Reading a Predicted Interface: A Minibinder Against a Flavin Reductase-Like Protein

The target is a flavin reductase-like domain-containing protein from Thermogemmatispora, and the binder is a 74-residue minibinder. Every structure and every verdict on binding below comes from computation, not from the bench, so whether any of these designs really binds is unknown.

Target sequence: MSIDREFFRHVLGQFATGVTVVTTRGSAGLVGLTVNAFCSVSLDPPLVLVCIDLKSRTLQAIRESQIFAVNILSEEQEELARCFALPSEERYRYFCHAPYHPGVTGAPLLEGTLGFVEARLVADYPGGDHAILLGEVVALGTADQPSSDSANAANEHQVAGMGTLQDGNREAGQPGGKQPLAYYRGRYRHLAHDYARPSLSSLSAPGDVI

Starting design: STDYFLKLAGFENFDPDDPEHREIIAELVEKAQDNGYDLTEEELIEAIERALDGDDGDIDDLFELLFDIQIDHV

Folding the sequences together gives this model.
């Protein structure tokens, strides 16, 4: 008996994820694909993986270039996520009109993201109808703490002395830094940003500290 | 909507003889079939041509499905 595909997606859809666009540069130009099958693998060496459909043009481009970037999308980038998920001329010919700059690998790094990872492909495992691509991280950064080597051409958000703020250029009264784009039960989701934690001084518990 | 999907897909100037348009059609049909929708390339081409002529009847549901089809992996 086989696992029903629709029920498989339903069950796995209960696991909320962020949303990424995986990018590279192939012989035919820039390529990108919206992916949520991304995770960290190792701290030493620094490894990540992504799972990409065997029929994907992005997979073939990564196999050619031997490099890829993982662009971690903010809630403001849902349209970009939808564009890179859809087979279309906008995606394949015009790179979804996405603003970008090249990373140290040459992979396009999308602007406005929460952060990025650039990786060199170190293993390519069969995963059924997908490939499991293991990458060794050669550069990374976030909007509020860009990597000095790998992000030198692209750093727009440098938050000096702004410990809890993610973007020092935001107007007073804005919430902290950008929230992620999420994917849950087959839909793009945005986190609530008005969630406040109770202060520790307001908690009470039996037998608490003396 | 149907109009937004045509714009995003780049089919405002759809040409069924353009090899790149045909590859995109094949990929869209495959994604639809992977999501349990029984669609052929000919049916999608016809739907696109009808939408360009302003006839979107039941085709809107197909385009909304294709527009909302998910990221590469569950």
């Amino acid at each position: 008996m086989s696992i029903d595909r629709e029920f498989f997606r339903h069950v796995l859809g209960q696991f909320a994820t962020g949303v990424t666009v995986v990018t590279t540069r192939g012989s035919a130009g820039l390529v990108g694909l919206t992916v949520n099958a991304f995770c960290s693998v190792s701290l030493d060496p620094p490894l990540v993986l992504v799972c990409i459909d065997l029929k994907s043009r992005t997979l073939q481009a990564i196999r050619e270039s031997q490099i890829f970037a993982v662009n971690i999308l903010s809630e403001e980038q849902e349209e970009l996520a939808r564009c890179f998920a859809l087979p279309s001329e906008e995606r394949y010919r015009y790179f979804c009109h996405a603003p970008y700059h090249p990373g140290v690998t040459g992979a396009p790094l999308l602007e406005g993201t929460l952060g990025f990872v650039e990786a060199r492909l170190v293993a390519d495992y069969p995963g059924g109808d997908h490939a499991i691509l293991l990458g060794e991280v050669v550069a990374l950064g976030t909007a509020d703490q860009p990597s000095s080597d790998s992000a030198n051409a692209a750093n727009e958000h440098q938050v000096a002395g702004m410990g809890t703020l993610q973007d020092g250029n935001r107007e007073a009264g804005q919430p902290g830094g950008k929230q992620p784009l999420a994917y849950y039960r087959g839909r793009y989701r945005h986190l609530a940003h008005d969630y406040a934690r109770p202060s520790l001084s307001s908690l009470s518990a039996p037998g608490d500290v003396i | 909507s149907t109009d937004y999907f045509l714009k995003l897909a780049g089919f405002e100037n759809f040409d069924p003889d353009d090899p790149e348009h045909r590859e995109i059609i094949a990929e869209l049909v495959e994604k639809a079939q992977d999501n349990g929708y029984d669609l052929t390339e000919e049916e999608l081409i016809e739907a696109i041509e009808r939408a360009l002529d302003g006839d979107d009847g039941d085709i809107d549901d197909l385009f909304e499905l294709l527009f909302d089809i998910q990221i590469d992996h569950v």

In the starting model, the binder lays helices 1, 2 and 4 and its C-terminal tail against the target. On helix 1, L8 rests against the target's C83 and L86. Helix 2 carries a row of acidic residues that face basic ones: E23 and E27 form salt bridges with the target's R57, E30 with K55, and D34 with R5. On helix 4, D68 pairs with R82, while Q70 hydrogen-bonds to Y183 and to the backbone of G186. In the tail, I71 sits among T34, N36, Y183 and Y188, and D72 lies beside L33 and D53. Each variant below is made from the best design so far and compared with it.

1. Problem: L28 lies on helix 2 of the binder. What does the mutation L to M at position 28 do? Solution: It is predicted to be neutral, and the starting design stays the best. L28 touches the target's L86 and P87, and M28 touches the same pair. Both side chains are nonpolar and similar in size, which probably explains the small effect.

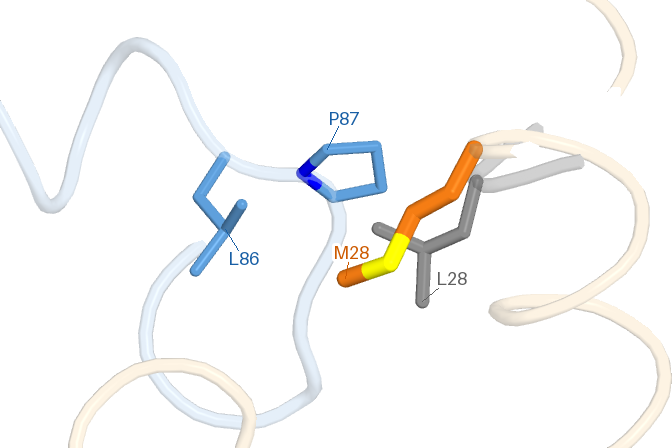
L to M at position 28, with the old side chain in gray, the new one in orange and the target's L86 and P87 in blue. These views use one predicted model apiece and draw its polar contacts as dashes; the text counts only contacts that most of the models share.

2. Problem: H73 is in the C-terminal tail, next to the last residue. What follows from H to R at position 73? Solution: The variant is predicted to be harmless but no better, so it is not kept. H73 leans on the target's H130. R73 turns to Y183 instead, touching it and hydrogen-bonding to it, but it also comes near R9. That repulsion between positive charges may cancel the gain.

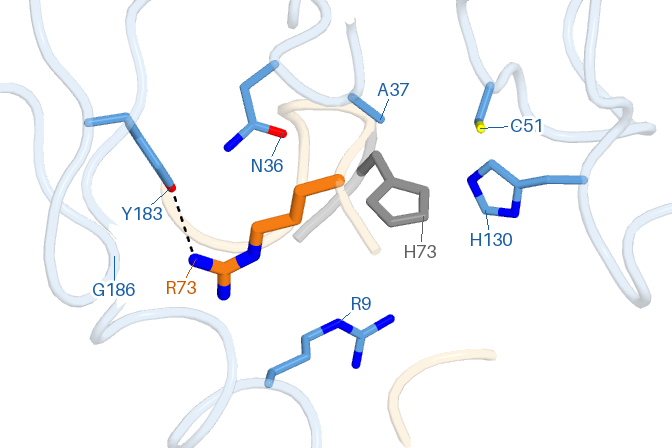
H to R at position 73, with the target's R9, N36, H130 and Y183 among the residues drawn.

3. Problem: Two mutations come together, Y to I at position 4 on helix 1 and I to F at position 24 on helix 2. How does the pair fare? Solution: It is predicted to be very harmful, ranking far below the best design so far, and is dropped. In the starting design, Y4 only grazes the target's E79, while I24 sits against S88, E89 and Y92. The variant gives no reliable docked model, so there are no new contacts to explain the fall, and neither mutation can be singled out.

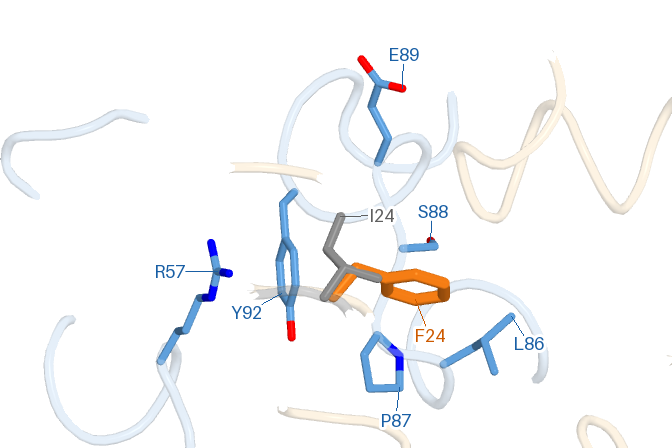
I to F at position 24, the variant laid onto the earlier design's pose, with the target's P87, S88, E89 and Y92 among the residues drawn.

4. Problem: Q70 sits near the end of helix 4. What does Q to M at position 70 do? Solution: It is predicted to boost binding, and M70 is carried forward in the new best design. Q70's hydrogen bonds to the target's Y183 and to the backbone of G186 disappear. M70 rests on A85 and L86 instead. A nonpolar side chain likely suits these nonpolar neighbors better than a polar one does.

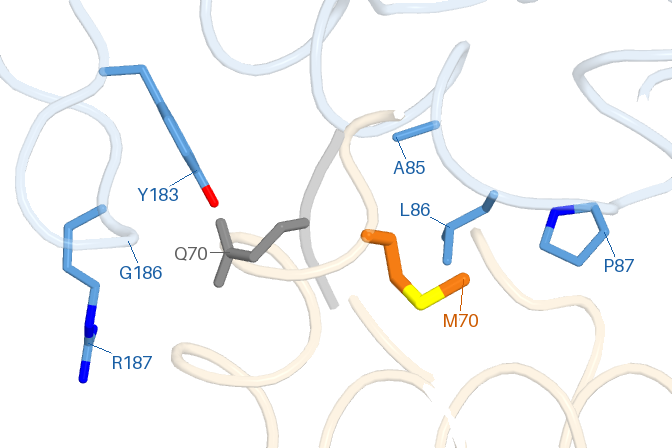
Q to M at position 70, with the target's A85, L86, Y183 and G186 among the residues drawn.

5. Problem: Two side chains shrink at once, L to G at position 8 on helix 1 and M to A at position 70 on helix 4. What is the effect? Solution: The pair is expected to hurt, and the best design stands. L8 touches the target's C83, L86 and E90; G8 keeps only its backbone hydrogen bond to S88. A70 still meets A85 but loses L86. Less nonpolar contact is a plausible cause, though the share of each mutation is unknown.

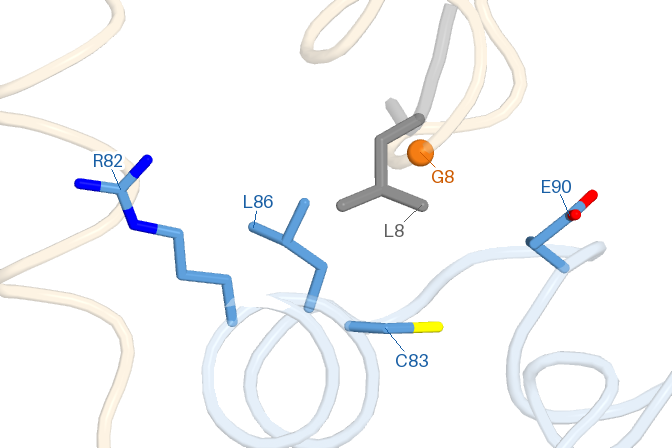
L to G at position 8, with the target's R82, C83, L86 and E90.

6. Problem: Position 8 changes from L to N, and position 68, on helix 4, from D to E. Does the variant gain or lose? Solution: It ranks worse and is set aside. N8 keeps the backbone hydrogen bond to the target's S88 but loses the side-chain contacts with C83, L86 and E90. E68 still pairs with R82, gives up the salt bridge with R187, and gains a hydrogen bond to the backbone of Y188. Polar N is probably a poor stand-in for L beside C83 and L86, but the variant does not isolate it.

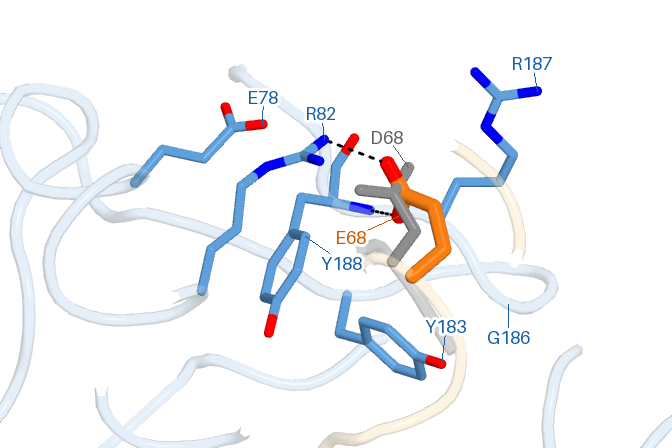
D to E at position 68, with the target's E78, R82, R187 and Y188 among the residues drawn.

7. Problem: Y to I at position 4 is joined by D to Y at position 68. What does this pair do? Solution: It is predicted to diminish binding, so both mutations are discarded. Y4 touches the target's E79, whereas I4 makes only slight contact with R82. D68 forms salt bridges with R82 and R187; Y68 has none, though it touches R9, Y183 and G186 and keeps the backbone hydrogen bond to Y183. The contacts do not show which change costs more.

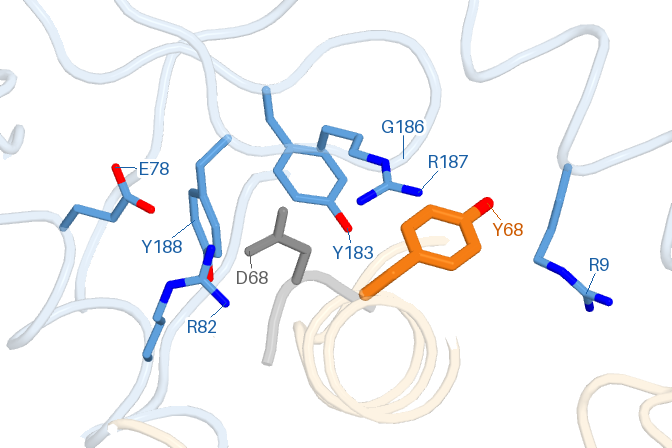
D to Y at position 68, with the target's R9, R82, Y183 and R187 among the residues drawn.

8. Problem: On helix 2, E becomes D at position 27; on helix 4, F becomes H at position 67. How does the variant compare? Solution: It is predicted to be deleterious, and the best design is unchanged. E27 rests on the target's P87, but D27 has no lasting contact. H67 still touches R82 and loses L86. D is shorter than E, so it may simply fail to reach, although the change at position 67 could matter as well.

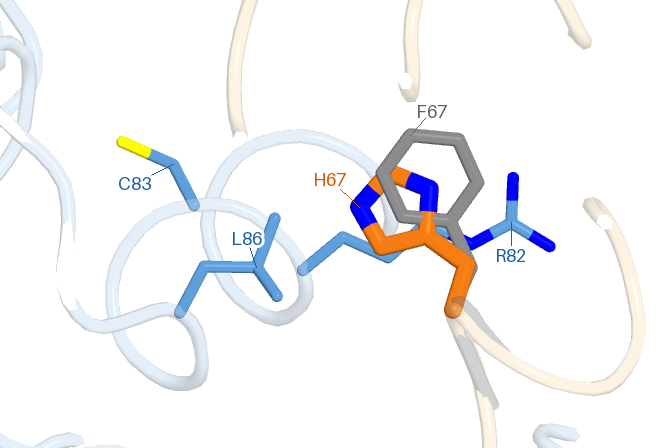
F to H at position 67, with the target's R82, C83 and L86.

9. Problem: Two neighbors in the tail change, D to N at position 72 and H to R at position 73. What happens? Solution: Little changes; the pair is predicted to be neutral and is not adopted. D72 hydrogen-bonds to the target's H130 and to the backbone of D53, despite its like charge near D53. N72 loses the bond to H130 but bonds to the backbones of C51 and D53. R73 gains hydrogen bonds to Y183 and to the backbone of R9, while sitting close to R9's like charge. Gains and losses may balance.

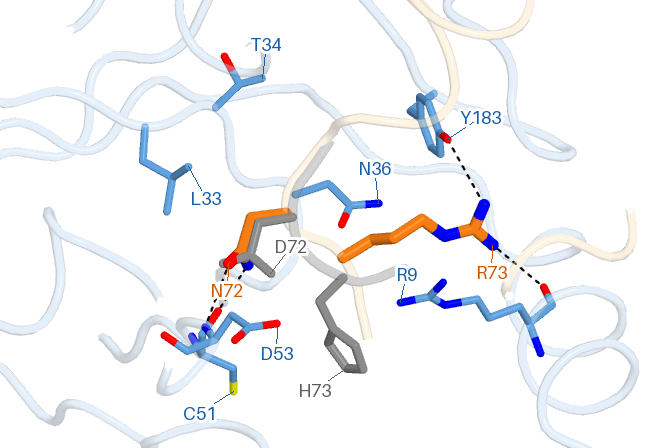
D to N at position 72 and H to R at position 73, with the target's R9, C51, D53 and Y183 among the residues drawn.

10. Problem: I71 is the first tail residue after helix 4. What does I to F at position 71 do? Solution: The variant ranks worse, so I71 stays. F71 keeps all of I71's neighbors on the target, T34, V35, N36 and Y183, and adds Y188. Contacts at this position therefore do not explain the loss. The larger aromatic ring may fit less comfortably, but that is only a guess.

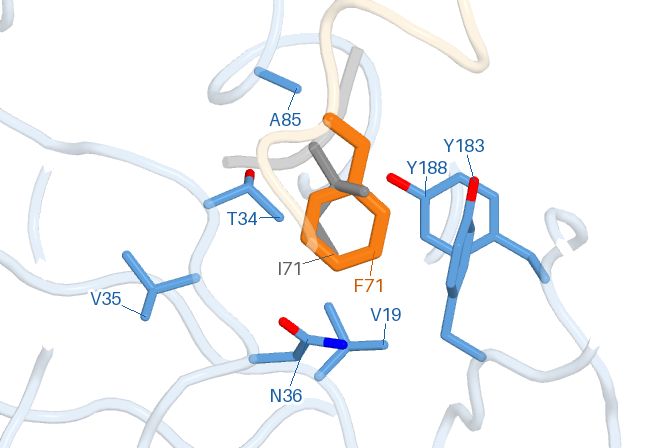
I to F at position 71, with the target's T34, V35, N36, Y183 and Y188 among the residues drawn.

11. Problem: D to N at position 72 is now made alone. Does it hold up? Solution: It is expected to hurt, and D72 is retained. The hydrogen bond to the target's H130 goes, while N72 gains contact with V35 and I52 and a bond to the backbone of C51. Removing a negative charge near D53 might be expected to help, so the contacts leave this result unexplained.

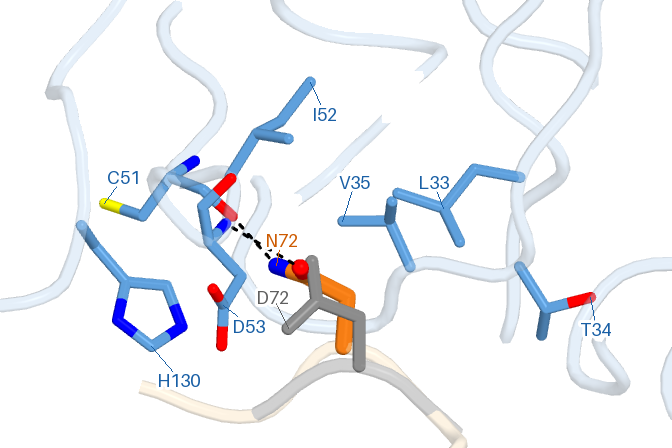
D to N at position 72, with the target's L33, C51, D53 and H130 among the residues drawn.

12. Problem: I becomes V at position 24 on helix 2, and V becomes N at position 74, the last residue. What is the result? Solution: The pair is predicted to be harmless, with no gain to carry forward. I24 rests on the target's P87, and V24 touches it only lightly. V74 makes slight contact with several residues; N74 settles against F8. The firmer contact at the tail may offset the weaker one on helix 2.

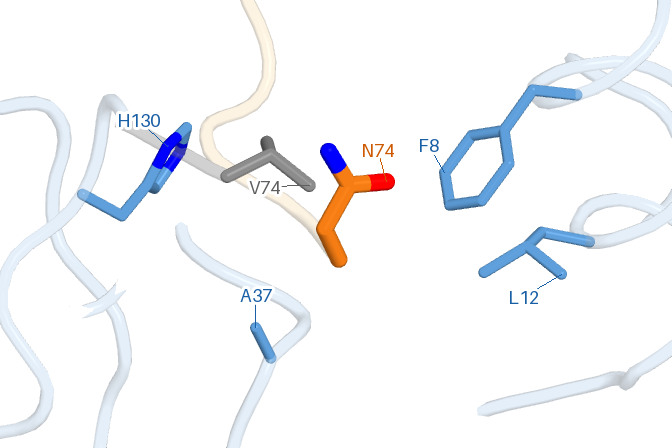
V to N at position 74, the old binder laid onto the new pose, with the target's F8, L12, A37 and H130.

13. Problem: E to Q at position 27 is paired with D to P at position 68. How does this variant fare? Solution: It is predicted to be neutral, and the best design so far remains in place. Q27 still rests on the target's P87, as E27 does. P68 loses the salt bridges with R82 and R187 but keeps the backbone hydrogen bond to Y183. Q is close to E in size, which may be why position 27 tolerates the swap.

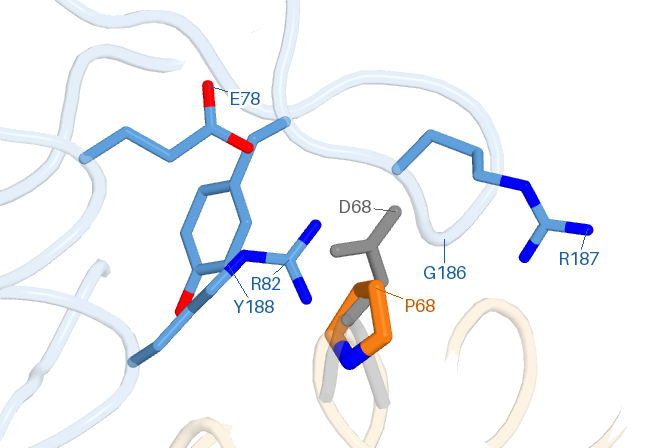
D to P at position 68, with the target's E78, R82, R187 and Y188 among the residues drawn.

14. Problem: Two side chains grow, A to M at position 9 on helix 1 and I to W at position 71 in the tail. Is bigger better? Solution: The pair is predicted to be harmful and goes no further. M9 gains firm contact with the target's L86, P87 and S88. W71 adds A85 and a hydrogen bond to Y183 but leaves V35 and N36. W is much larger than I and may sit poorly here, though the two changes cannot be separated.

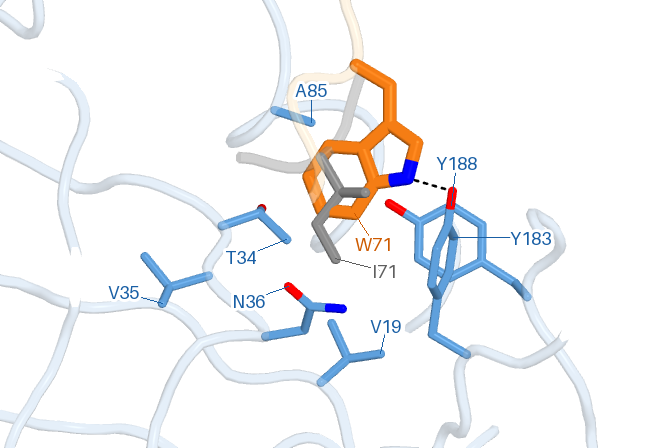
I to W at position 71, with the target's T34, V35, A85 and Y183 among the residues drawn.

15. Problem: F to E at position 67 on helix 4 comes with D to N at position 72. What does the combination do? Solution: No real change is expected: the variant is predicted to be neutral and is not kept. F67 touches the target's R82 and L86; E67 loses L86 but forms a salt bridge with R82. N72 gives up nearly everything, with only a light touch on N36. The new pairing of opposite charges may make up for some of that.

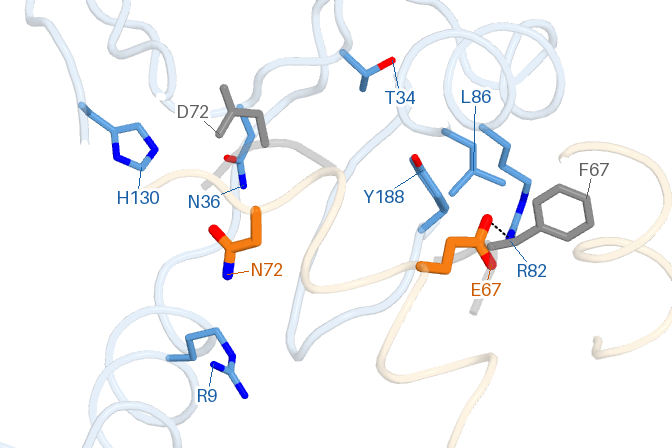
F to E at position 67 and D to N at position 72, with the target's N36, R82, L86 and H130 among the residues drawn.

16. Problem: What does I to H at position 71 do in the tail? Solution: It is predicted to diminish binding, and I71 is kept. H71 hydrogen-bonds to the target's N36 and Y188 but loses T34 and V35. A polar ring is probably a weaker match than I for nonpolar V35, and the new hydrogen bonds do not appear to compensate.

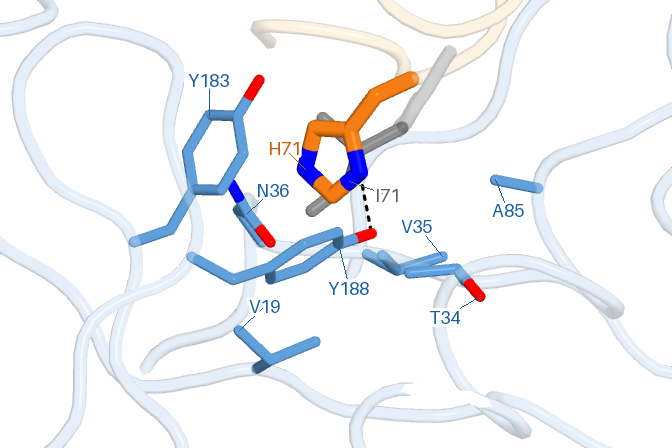
I to H at position 71, with the target's T34, V35, N36 and Y188 among the residues drawn.

17. Problem: Y to E at position 4 on helix 1 is combined with H to R at position 73 in the tail. Where does this lead? Solution: The pair is predicted to be beneficial, and both mutations are carried forward in a new best design. Y4 touches the target's E79. E4 sits near that like charge, yet forms a salt bridge with R82. R73 touches Y183 and hydrogen-bonds to it, again close to R9. The attraction between E4 and R82 is a likely contributor, but the pair is not separated.

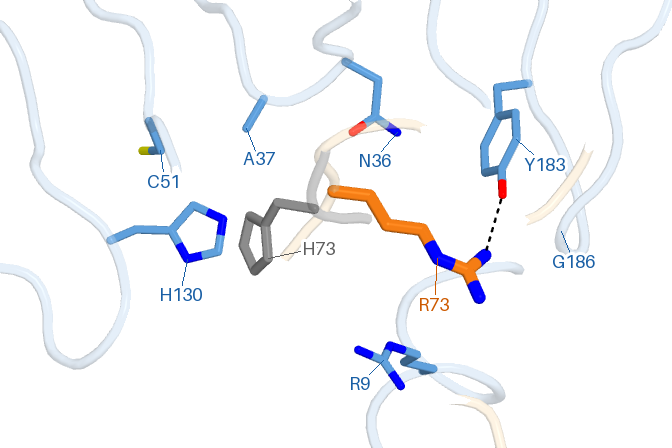
H to R at position 73, with the target's R9, N36, H130 and Y183 among the residues drawn.

18. Problem: I to S at position 24 on helix 2 is made with D to E at position 60 on helix 4. What is the effect? Solution: It is expected to help, and both mutations enter the best design. I24 rests on the target's P87; S24 stays in contact and adds a hydrogen bond to P87's backbone. Position 60 has no lasting target contact before or after. The new hydrogen bond is the plainest explanation, though an indirect effect of E60 cannot be excluded.

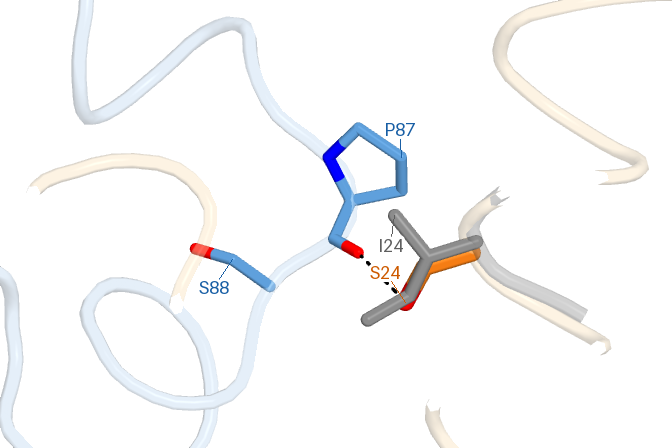
I to S at position 24, with the target's P87 and S88.

The last variant is the best overall. It carries E4, S24, E60, M70 and R73, and is predicted to be far better than the starting design.

Final design: STDEFLKLAGFENFDPDDPEHRESIAELVEKAQDNGYDLTEEELIEAIERALDGDDGDIEDLFELLFDIMIDRV

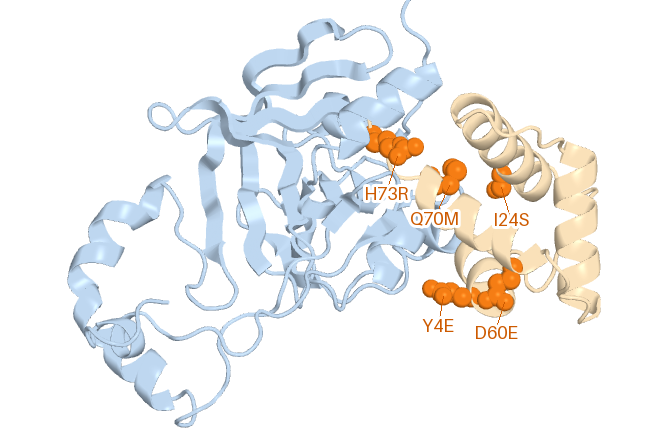
The whole final complex, with the target in pale blue, the binder in pale orange and the side chains that differ from the start as orange spheres.

What this target wants from a binder, as far as the predictions favor it, is a nonpolar core with charges matched around it. At position 70, M is favored over Q beside the target's A85 and its neighbors, the clearest gain here because it is tested alone. At position 71, keep I: F and H each hurt alone, and W does so alongside another change. At position 8, L looks valuable, since G and N both appear in losing pairs. Position 28 accepts either L or M.

The target's basic residues favor acidic partners. In the final model E4 and E64 pair with R82, E20 with R93, E30 with K55 and D34 with R5, though only position 4 is varied here, and always with a second change. At position 24, a small polar S that can bond to P87's backbone looks promising, while F appears in the worst pair. Position 27 seems to need length: Q is tolerated, but D belongs to a losing pair.

The tail calls for caution. D72 is the safer choice, because N hurts alone yet is harmless in two pairs. R73 is neutral by itself and appears in a winning pair. Position 68 remains unsettled. Above all, avoid trimming or adding polarity at positions 8 and 71, and do not assume that more contacts mean a better design.